The target was a DUF2787 domain-containing protein from Oceanospirillaceae, possibly a single domain of it.

Target sequence: MTIKTKTTAFPVGEKLVKALVSALSEAGDYPHRSVTINFRDPDYSAERGGYRPVEIRISDIGEITYITEFTYFGQGAYAELAKATDFDFGERIYSNEYRSYPITDRGVEEFYRLWESNFCAYIEMGVFKVQISAEEFA

Starting design, a 75-residue minibinder: RRRTPAELLEEIRRLDAELERRFPGGFPGQPLSEYFNPDAWPPSSPDGEPSPDEEKLIDAMERTLDYLEERLRRQ

This is the structural model for those sequences.
């Protein structure tokens, strides 16, 4: 159960990797399987807001393949959860609500460092419940 | 004295808006003020000293301000 800091673009931080390893070891052993880790604030809703859900996928060789943050779009009963921030290392594209950038864009890496620092702080604050799913193909 | 989360959010909103005006093509992370929701914040301490969780939130907001200020400094 080793997660690499290396990606197809910039490296992720060791603090994030340690948090992911900790989450996986609590949920069990996933050798040679691709896994998806979901961080969810149980009080998050379209009306209240809160800490946005985050999904991180890790390949069977321990590489992070995407980091995606969601938010609600729309109003009232029609609000739908959709991607707001997406670091797609598989396609090598960063996207926000407005446009896409090559993931190698210098501004993208600079924003990622901010985003990761803040996300790790939220994990330390205990705002998320963590759920893990694994690929059935392994 | 440390700025409160409310004071920091007002400044983040101000810088977000200024960046939007200067860079109509957008910037990575836009809009950053939407990452912070007052209804989700740790409660304020009545004696004015932030709790450990409020300190983490303040640190995150200060980092966000630093990012916005740095982008504004660049041409």
């Amino acid at each position: 159960m080793t997660i690499k800091t290396k990606t197809t673009a910039f490296p992720v931080g060791e603090k994030l990797v340690k948090a992911l390893v900790s989450a996986l070891s609590e949920a069990g052993d996933y050798p040679h399987r691709s896994v998806t880790i979901n961080f969810r604030d149980p009080d998050y809703s379209a009306e209240r807001g809160g800490y946005r859900p985050v999904e991180i996928r890790i390949s069977d060789i321990g590489e992070i393949t995407y980091i995606t943050e969601f938010t609600y779009f729309g109003q009232g009963a029609y609000a739908e959860l959709a991607k707001a921030t997406d670091f797609d290392f598989g396609e090598r594209i960063y996207s926000n609500e407005y446009r896409s950038y090559p993931i190698t864009d210098r501004g993208v890496e600079e924003f990622y460092r901010l985003w990761e620092s803040n996300f790790c702080a939220y994990i330390e604050m205990g705002v998320f419940k963590v759920q893990i799913s694994a690929e059935e193909f392994a | 004295r440390r700025r409160t989360p409310a004071e920091l959010l007002e400044e983040i909103r101000r810088l977000d808006a200024e960046l939007e005006r200067r860079f109509p093509g957008g910037f990575p992370g836009q809009p950053l003020s939407e990452y912070f929701n007052p209804d989700a914040w740790p409660p304020s301490s009545p004696d004015g000293e932030p709790s450990p969780d409020e300190e983490k939130l303040i640190d995150a907001m200060e980092r966000t301000l630093d990012y916005l200020e740095e982008r504004l400094r660049r041409q």

The site on the target combined a helical face running from G107 to M125, a patch bearing Y94, Y98 and Y101, and a loop from R48 to R52, with E69 and T85 contributed by strands. The binder met it with a long loop and its second helix. Every structure and effect on binding described here came from computation, not experiment.

Each candidate was made from the current lead, the best design so far, and compared with it. Target residues are labelled as such below; all others are the binder's.

## Candidate 1: A40G and Y67D

Under A40G and Y67D, predicted affinity fell sharply. In the loop, A40 had rested against target G50 and Y51, whereas glycine only grazed the latter. On the helix, Y67 had covered target E110, F111 and L114, and aspartate reached only the leucine. Lost packing and an acid near target E110 were plausible costs, but the two replacements could not be separated.

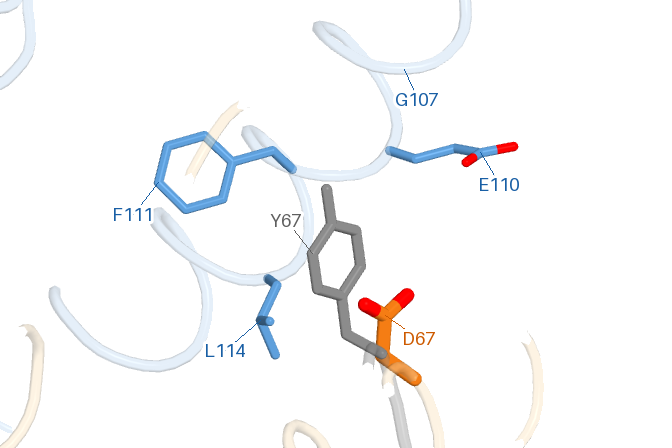
Y67D beside target E110, F111 and L114, with the old side chain gray, the new one orange and target residues blue. The close-ups each come from a single predicted structure, whose polar contacts are dashed; the text follows the consensus of the predictions, so the two can differ.

## Candidate 2: G25N and A60L

All told, the G25N and A60L variant was predicted to bind much more weakly. Loop residue N25 gained a backbone hydrogen bond to target R99. On the helix, L60 extended alanine's contact with target N118 to target A121, but R63 and T64 lost their hydrogen bonds to target N118. The bulkier leucine may have disturbed that polar network.

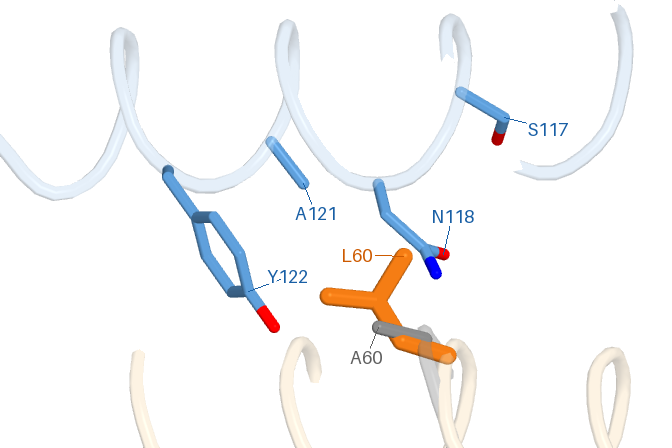
A60L with target S117, N118, A121 and Y122.

## Candidate 3: G25E

For G25E, the computed verdict was stabilizing for binding. Glycine had only brushed target R99 and Y101; glutamate hydrogen-bonded to that arginine through its backbone, while N37 gained a bond to the backbone of target G50. An acid near an arginine may have helped, although no salt bridge appeared. This variant became the current lead.

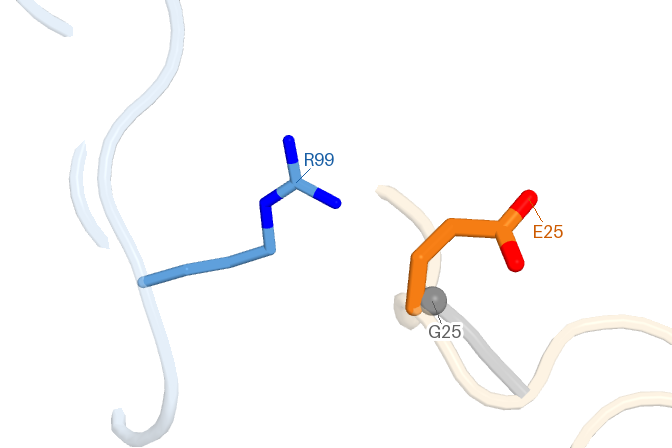
G25E with target R99.

## Candidate 4: P31G

With P31G, modelled affinity held about steady. The loop proline had leaned on target Y98, which glycine scarcely reached, and backbone bonding to target Y94 passed from G29 to P28. The loop seemed able to absorb the loss, and the current lead was retained.

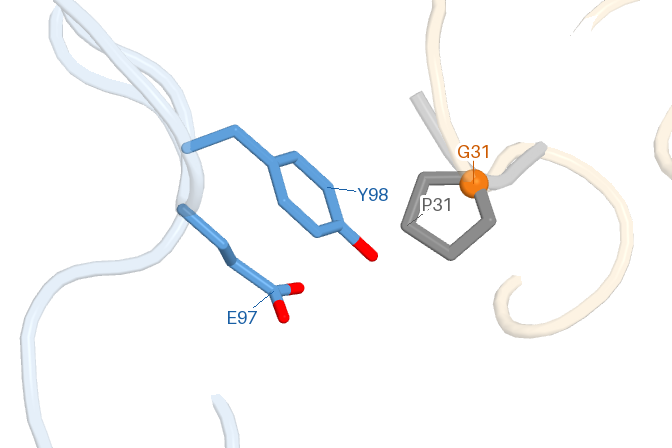
P31G with target E97 and Y98.

## Candidate 5: L32K and A60P

Overall, the L32K and A60P variant was expected to bind more weakly. Loop residue L32 had nestled against hydrophobic target F111 and L114, while lysine lay against target E97 and Y98 instead. P60 hardly met target N118, where alanine had packed. Either vacating the hydrophobic patch or putting proline in a helix could have been responsible.

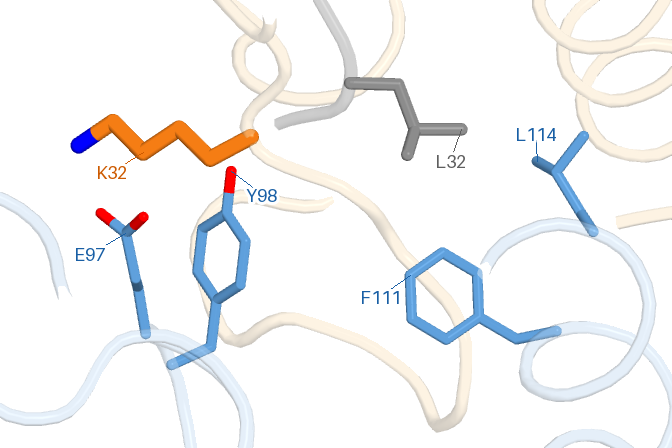
L32K with target E97, Y98, F111 and L114.

## Candidate 6: N37Y

The replacement N37Y was predicted to be roughly neutral for binding. In the loop, asparagine had touched target G49 and bonded to the backbone of target G50. Tyrosine lay across both glycines and hydrogen-bonded to target T71 instead, while E34 lost its salt bridge to target R52. Gains and losses apparently cancelled, and tyrosine was not kept.

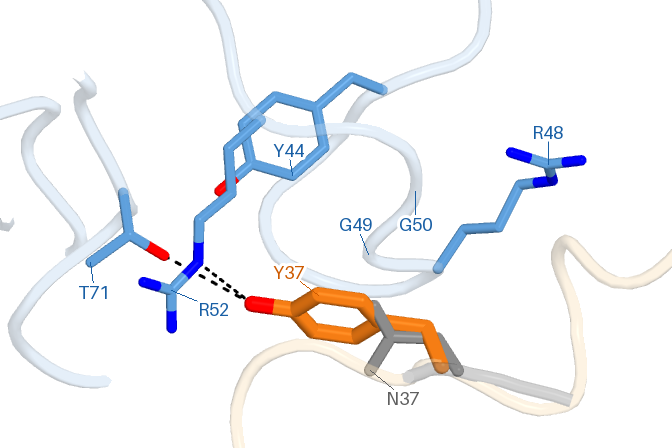
N37Y with target G49, G50, R52 and T71.

## Candidate 7: Q30R

Under Q30R, computed affinity barely moved. Both side chains rested on target Y98, suggesting that this loop contact was indifferent to the added charge. E25 lost its backbone bond to target R99, so that bond alone probably did not explain the benefit of G25E.

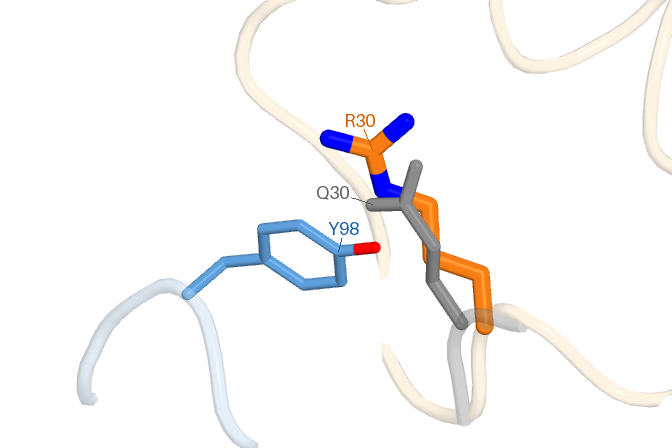
Q30R with target Y98.

## Candidate 8: A60D

The A60D variant was predicted to bind far more weakly. Aspartate still touched target N118, as alanine had, but R63 lost its hydrogen bond to that residue and exchanged packing against target S117 for a hydrogen bond. Read alongside the leucine variant, this single replacement suggested a tight spot suited to a small, uncharged side chain.

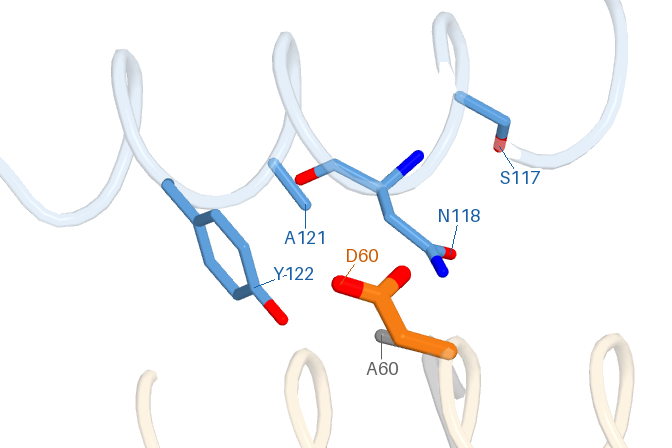
A60D with target S117, N118, A121 and Y122.

## Candidate 9: Y67N

For Y67N, the modelled verdict was strongly destabilizing for binding. Asparagine kept contact with target L114 and hydrogen-bonded to target E110, but gave up the ring's packing against target E110 and F111. A new polar bond apparently could not replace a broad aromatic surface, consistent with the earlier aspartate variant.

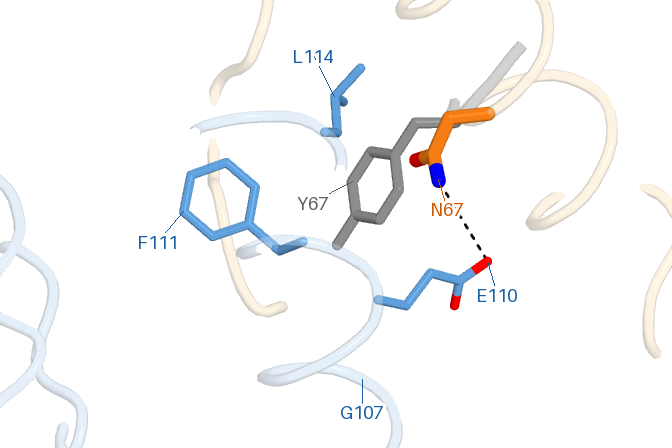
Y67N with target E110, F111 and L114.

## Candidate 10: P28N

With P28N, predicted affinity stayed about level. The loop proline had touched target Y94, Y101, G107, V108 and F111, and asparagine retained only the phenylalanine. However, G26 and F27 formed backbone bonds to target N96 and Y94, respectively, and E25 gained a salt bridge to target R99. This rearrangement may have compensated.

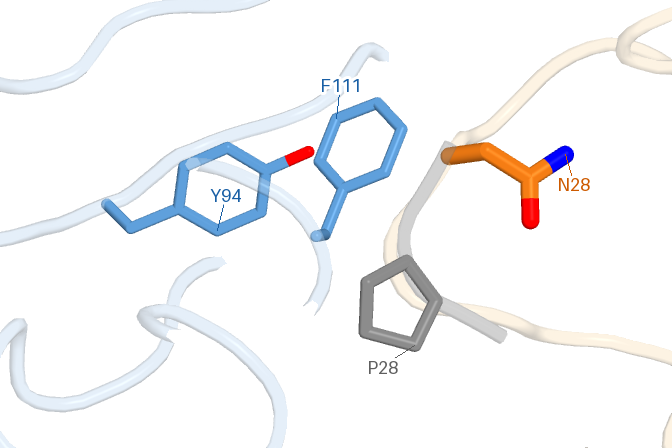
P28N with target Y94 and F111, the old binder laid onto the new pose.

## Candidate 11: K56G and R74K

Taken together, K56G and R74K gave a variant expected to bind more weakly. K56 had lain along target E124 and M125, contacts that glycine largely surrendered. R74 had formed a salt bridge with target E110, whereas lysine found no lasting partner despite its matching charge. Either loss could have mattered, and glycine may also have loosened the helix.

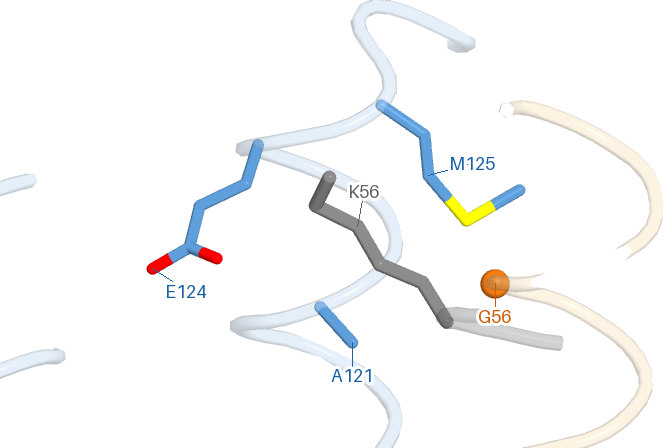
K56G with target A121, E124 and M125.

## Candidate 12: L32V

The replacement L32V was computed to destabilize binding. Leucine had reached target F111 and L114, but the shorter valine made no consistent contact with the target. Since lysine had also abandoned this patch, the position appeared to need both hydrophobic character and reach.

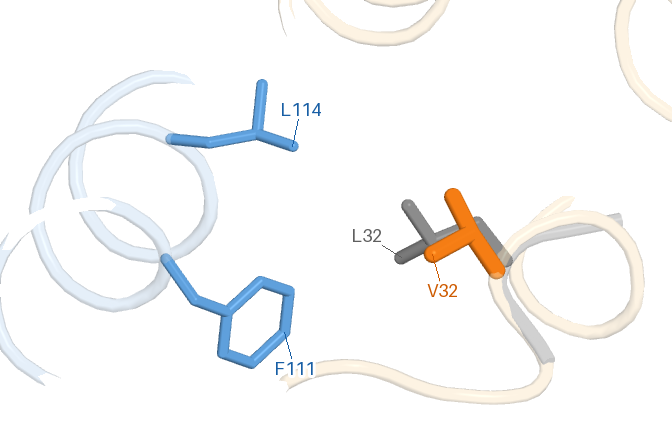
L32V with target F111 and L114.

## Candidate 13: R63I

Under R63I, predicted affinity dropped steeply. From the helix, arginine had lain against target S117 and hydrogen-bonded to target N118. Isoleucine, whose side chain cannot form hydrogen bonds, touched target L114 instead. The added hydrophobic contact was apparently a poor exchange for engaging those polar residues.

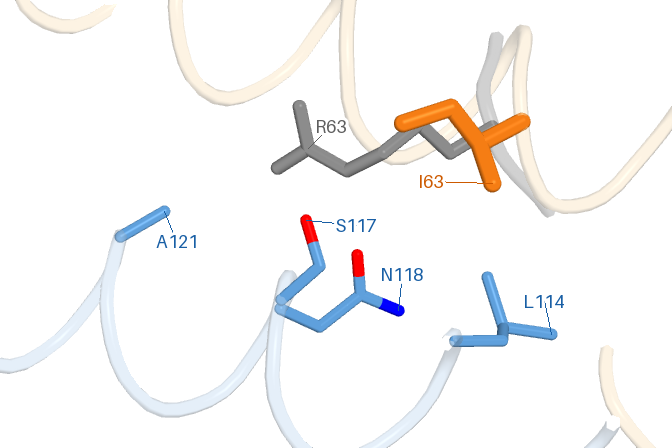
R63I with target L114, S117 and N118.

## Candidate 14: A40H and K56V

All told, the A40H and K56V variant was modelled as binding more weakly. Histidine bonded to the backbones of target D43 and G49 but lost alanine's backbone bond to target Y51. Valine kept lysine's contact with target M125 while exchanging target E124 for A121. With contacts gained as well as lost, the cause remained unclear.

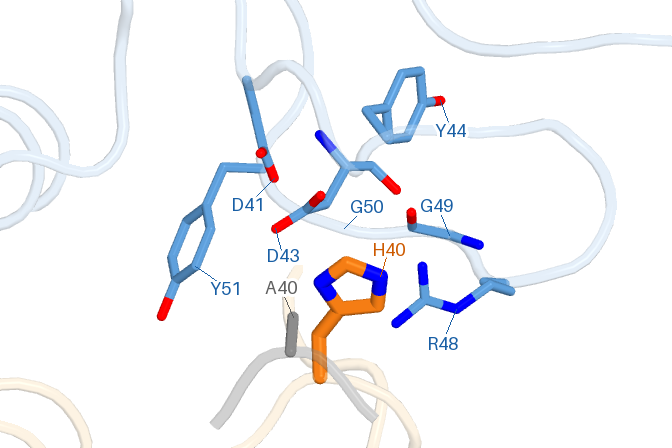
A40H with target D43, R48, G49, G50 and Y51.

## Candidate 15: N37S and E54Q

For N37S with E54Q, the predicted verdict was stabilizing for binding. Serine preserved asparagine's contact with target G49 and its bond to the backbone of target G50. At helix position 54, neither side chain engaged the target consistently. The contacts did not explain the gain, and neither replacement could be credited alone. Both joined G25E in the current lead.

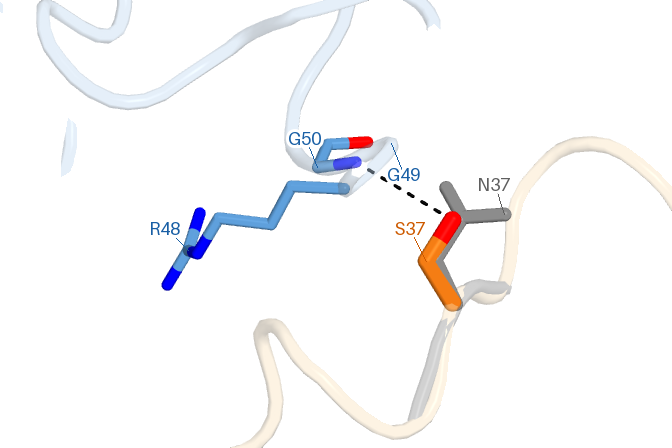
N37S with target R48, G49 and G50.

## Candidate 16: P28S and D53N

With P28S and D53N, computed affinity was essentially unchanged. Of proline's partners, serine kept only target F111, and G26 and F27 again formed new backbone bonds that may have compensated. On the helix, N53 retained aspartate's packing against target M125 and added a bond to its backbone. Neither replacement was carried forward.

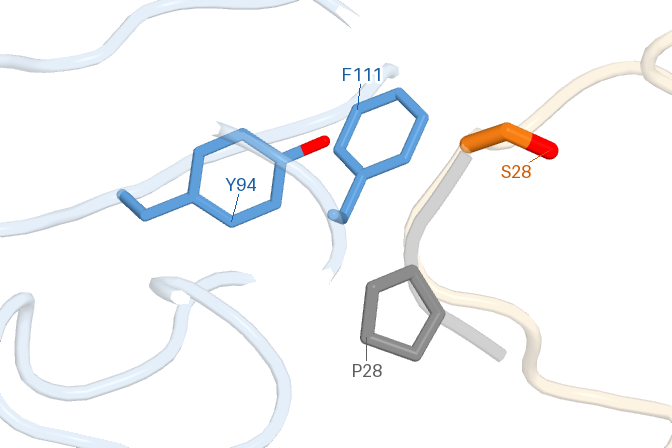
P28S with target Y94 and F111, the old binder laid onto the new pose.

## Candidate 17: E34S and Y35R

On balance, the E34S and Y35R variant was predicted to bind about as well as the current lead. In the loop, serine removed an acid near target E97 and hydrogen-bonded to target R52. Arginine lost tyrosine's packing, including against target W115, but kept a bond to target T85 and formed a salt bridge with target E69. Its charge also approached target R52, perhaps offsetting the gains.

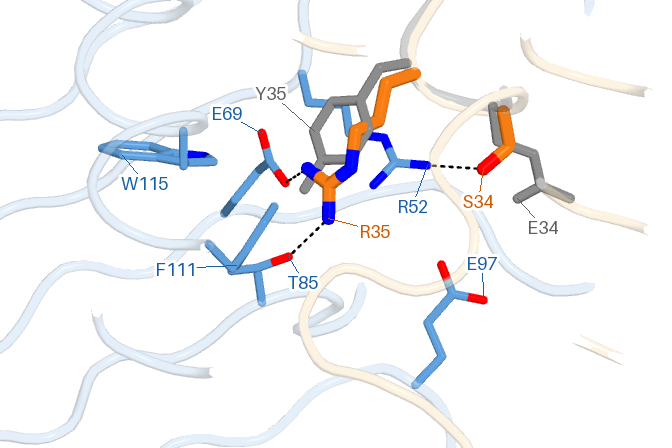
Y35R and E34S with target R52, E69, T85, E97 and W115.

## Candidate 18: Q30N

The replacement Q30N came out roughly neutral for predicted binding. The shorter amide maintained glutamine's contact with target Y98 and added a hydrogen bond to target N96. That bond may have yielded little because polar groups must give up bonds to water in order to pair.

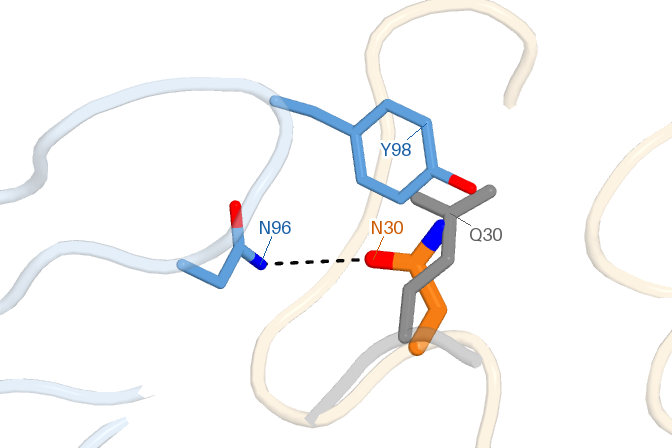
Q30N with target N96 and Y98.

## Candidate 19: E25D and P28G

Under E25D and P28G, modelled affinity held about steady. E25 had only grazed target R99 in the current lead, and aspartate bonded to it through the backbone. Glycine exchanged proline's packing for a backbone bond to target N96, while F27 settled against target Y94, Y101 and G107, plausibly filling the vacancy. Neither replacement was kept.

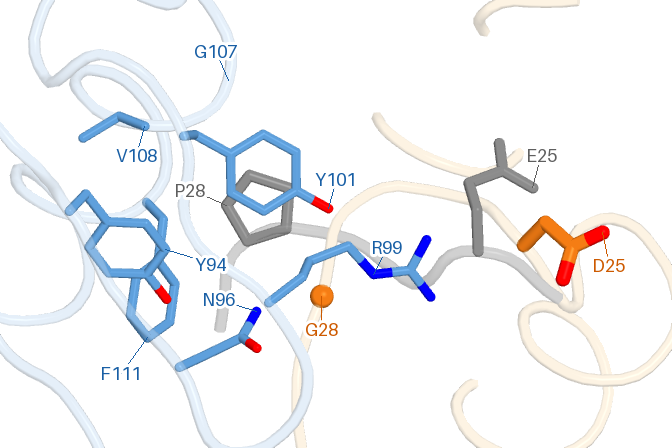
P28G and E25D with target Y94, N96, R99, Y101 and G107.

## The resulting design

The best design overall was candidate 15, carrying G25E, N37S and E54Q. It was predicted to bind more strongly than the starting design, and its interface was modelled with confidence.

Final sequence: RRRTPAELLEEIRRLDAELERRFPEGFPGQPLSEYFSPDAWPPSSPDGEPSPDQEKLIDAMERTLDYLEERLRRQ

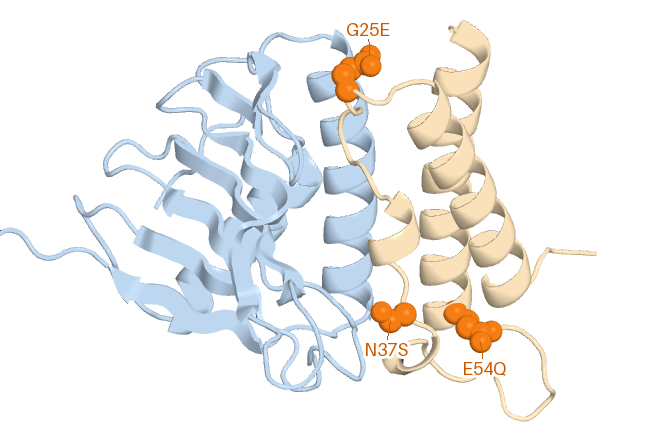
The whole final complex, with the target pale blue, the binder pale orange and the side chains changed by G25E, N37S and E54Q as orange spheres.

## What the target wanted from a binder

The predictions favored an acidic residue at binder position 25, near target R99, and S37 together with Q54. They tolerated the replacements tried at positions 28, 30 and 31, and the paired change at 34 and 35. Even the extensively packed P28 was replaceable, so abundant contacts did not by themselves mark a residue as essential.

Positions 32, 60, 63 and 67 most clearly carried the predicted interface. Against target F111 and L114, the predictions favored a hydrophobic side chain with leucine's reach at 32 and an aromatic ring at 67. Around target S117 and N118, they favored a small alanine at 60 and a long hydrogen-bond donor, arginine, at 63. They also leaned toward keeping A40, K56 and R74, although that evidence came only from paired replacements. The choices they disfavored were a shorter or charged residue at 32, bulk or charge at 60, a branched hydrophobic residue at 63, and a small polar one at 67.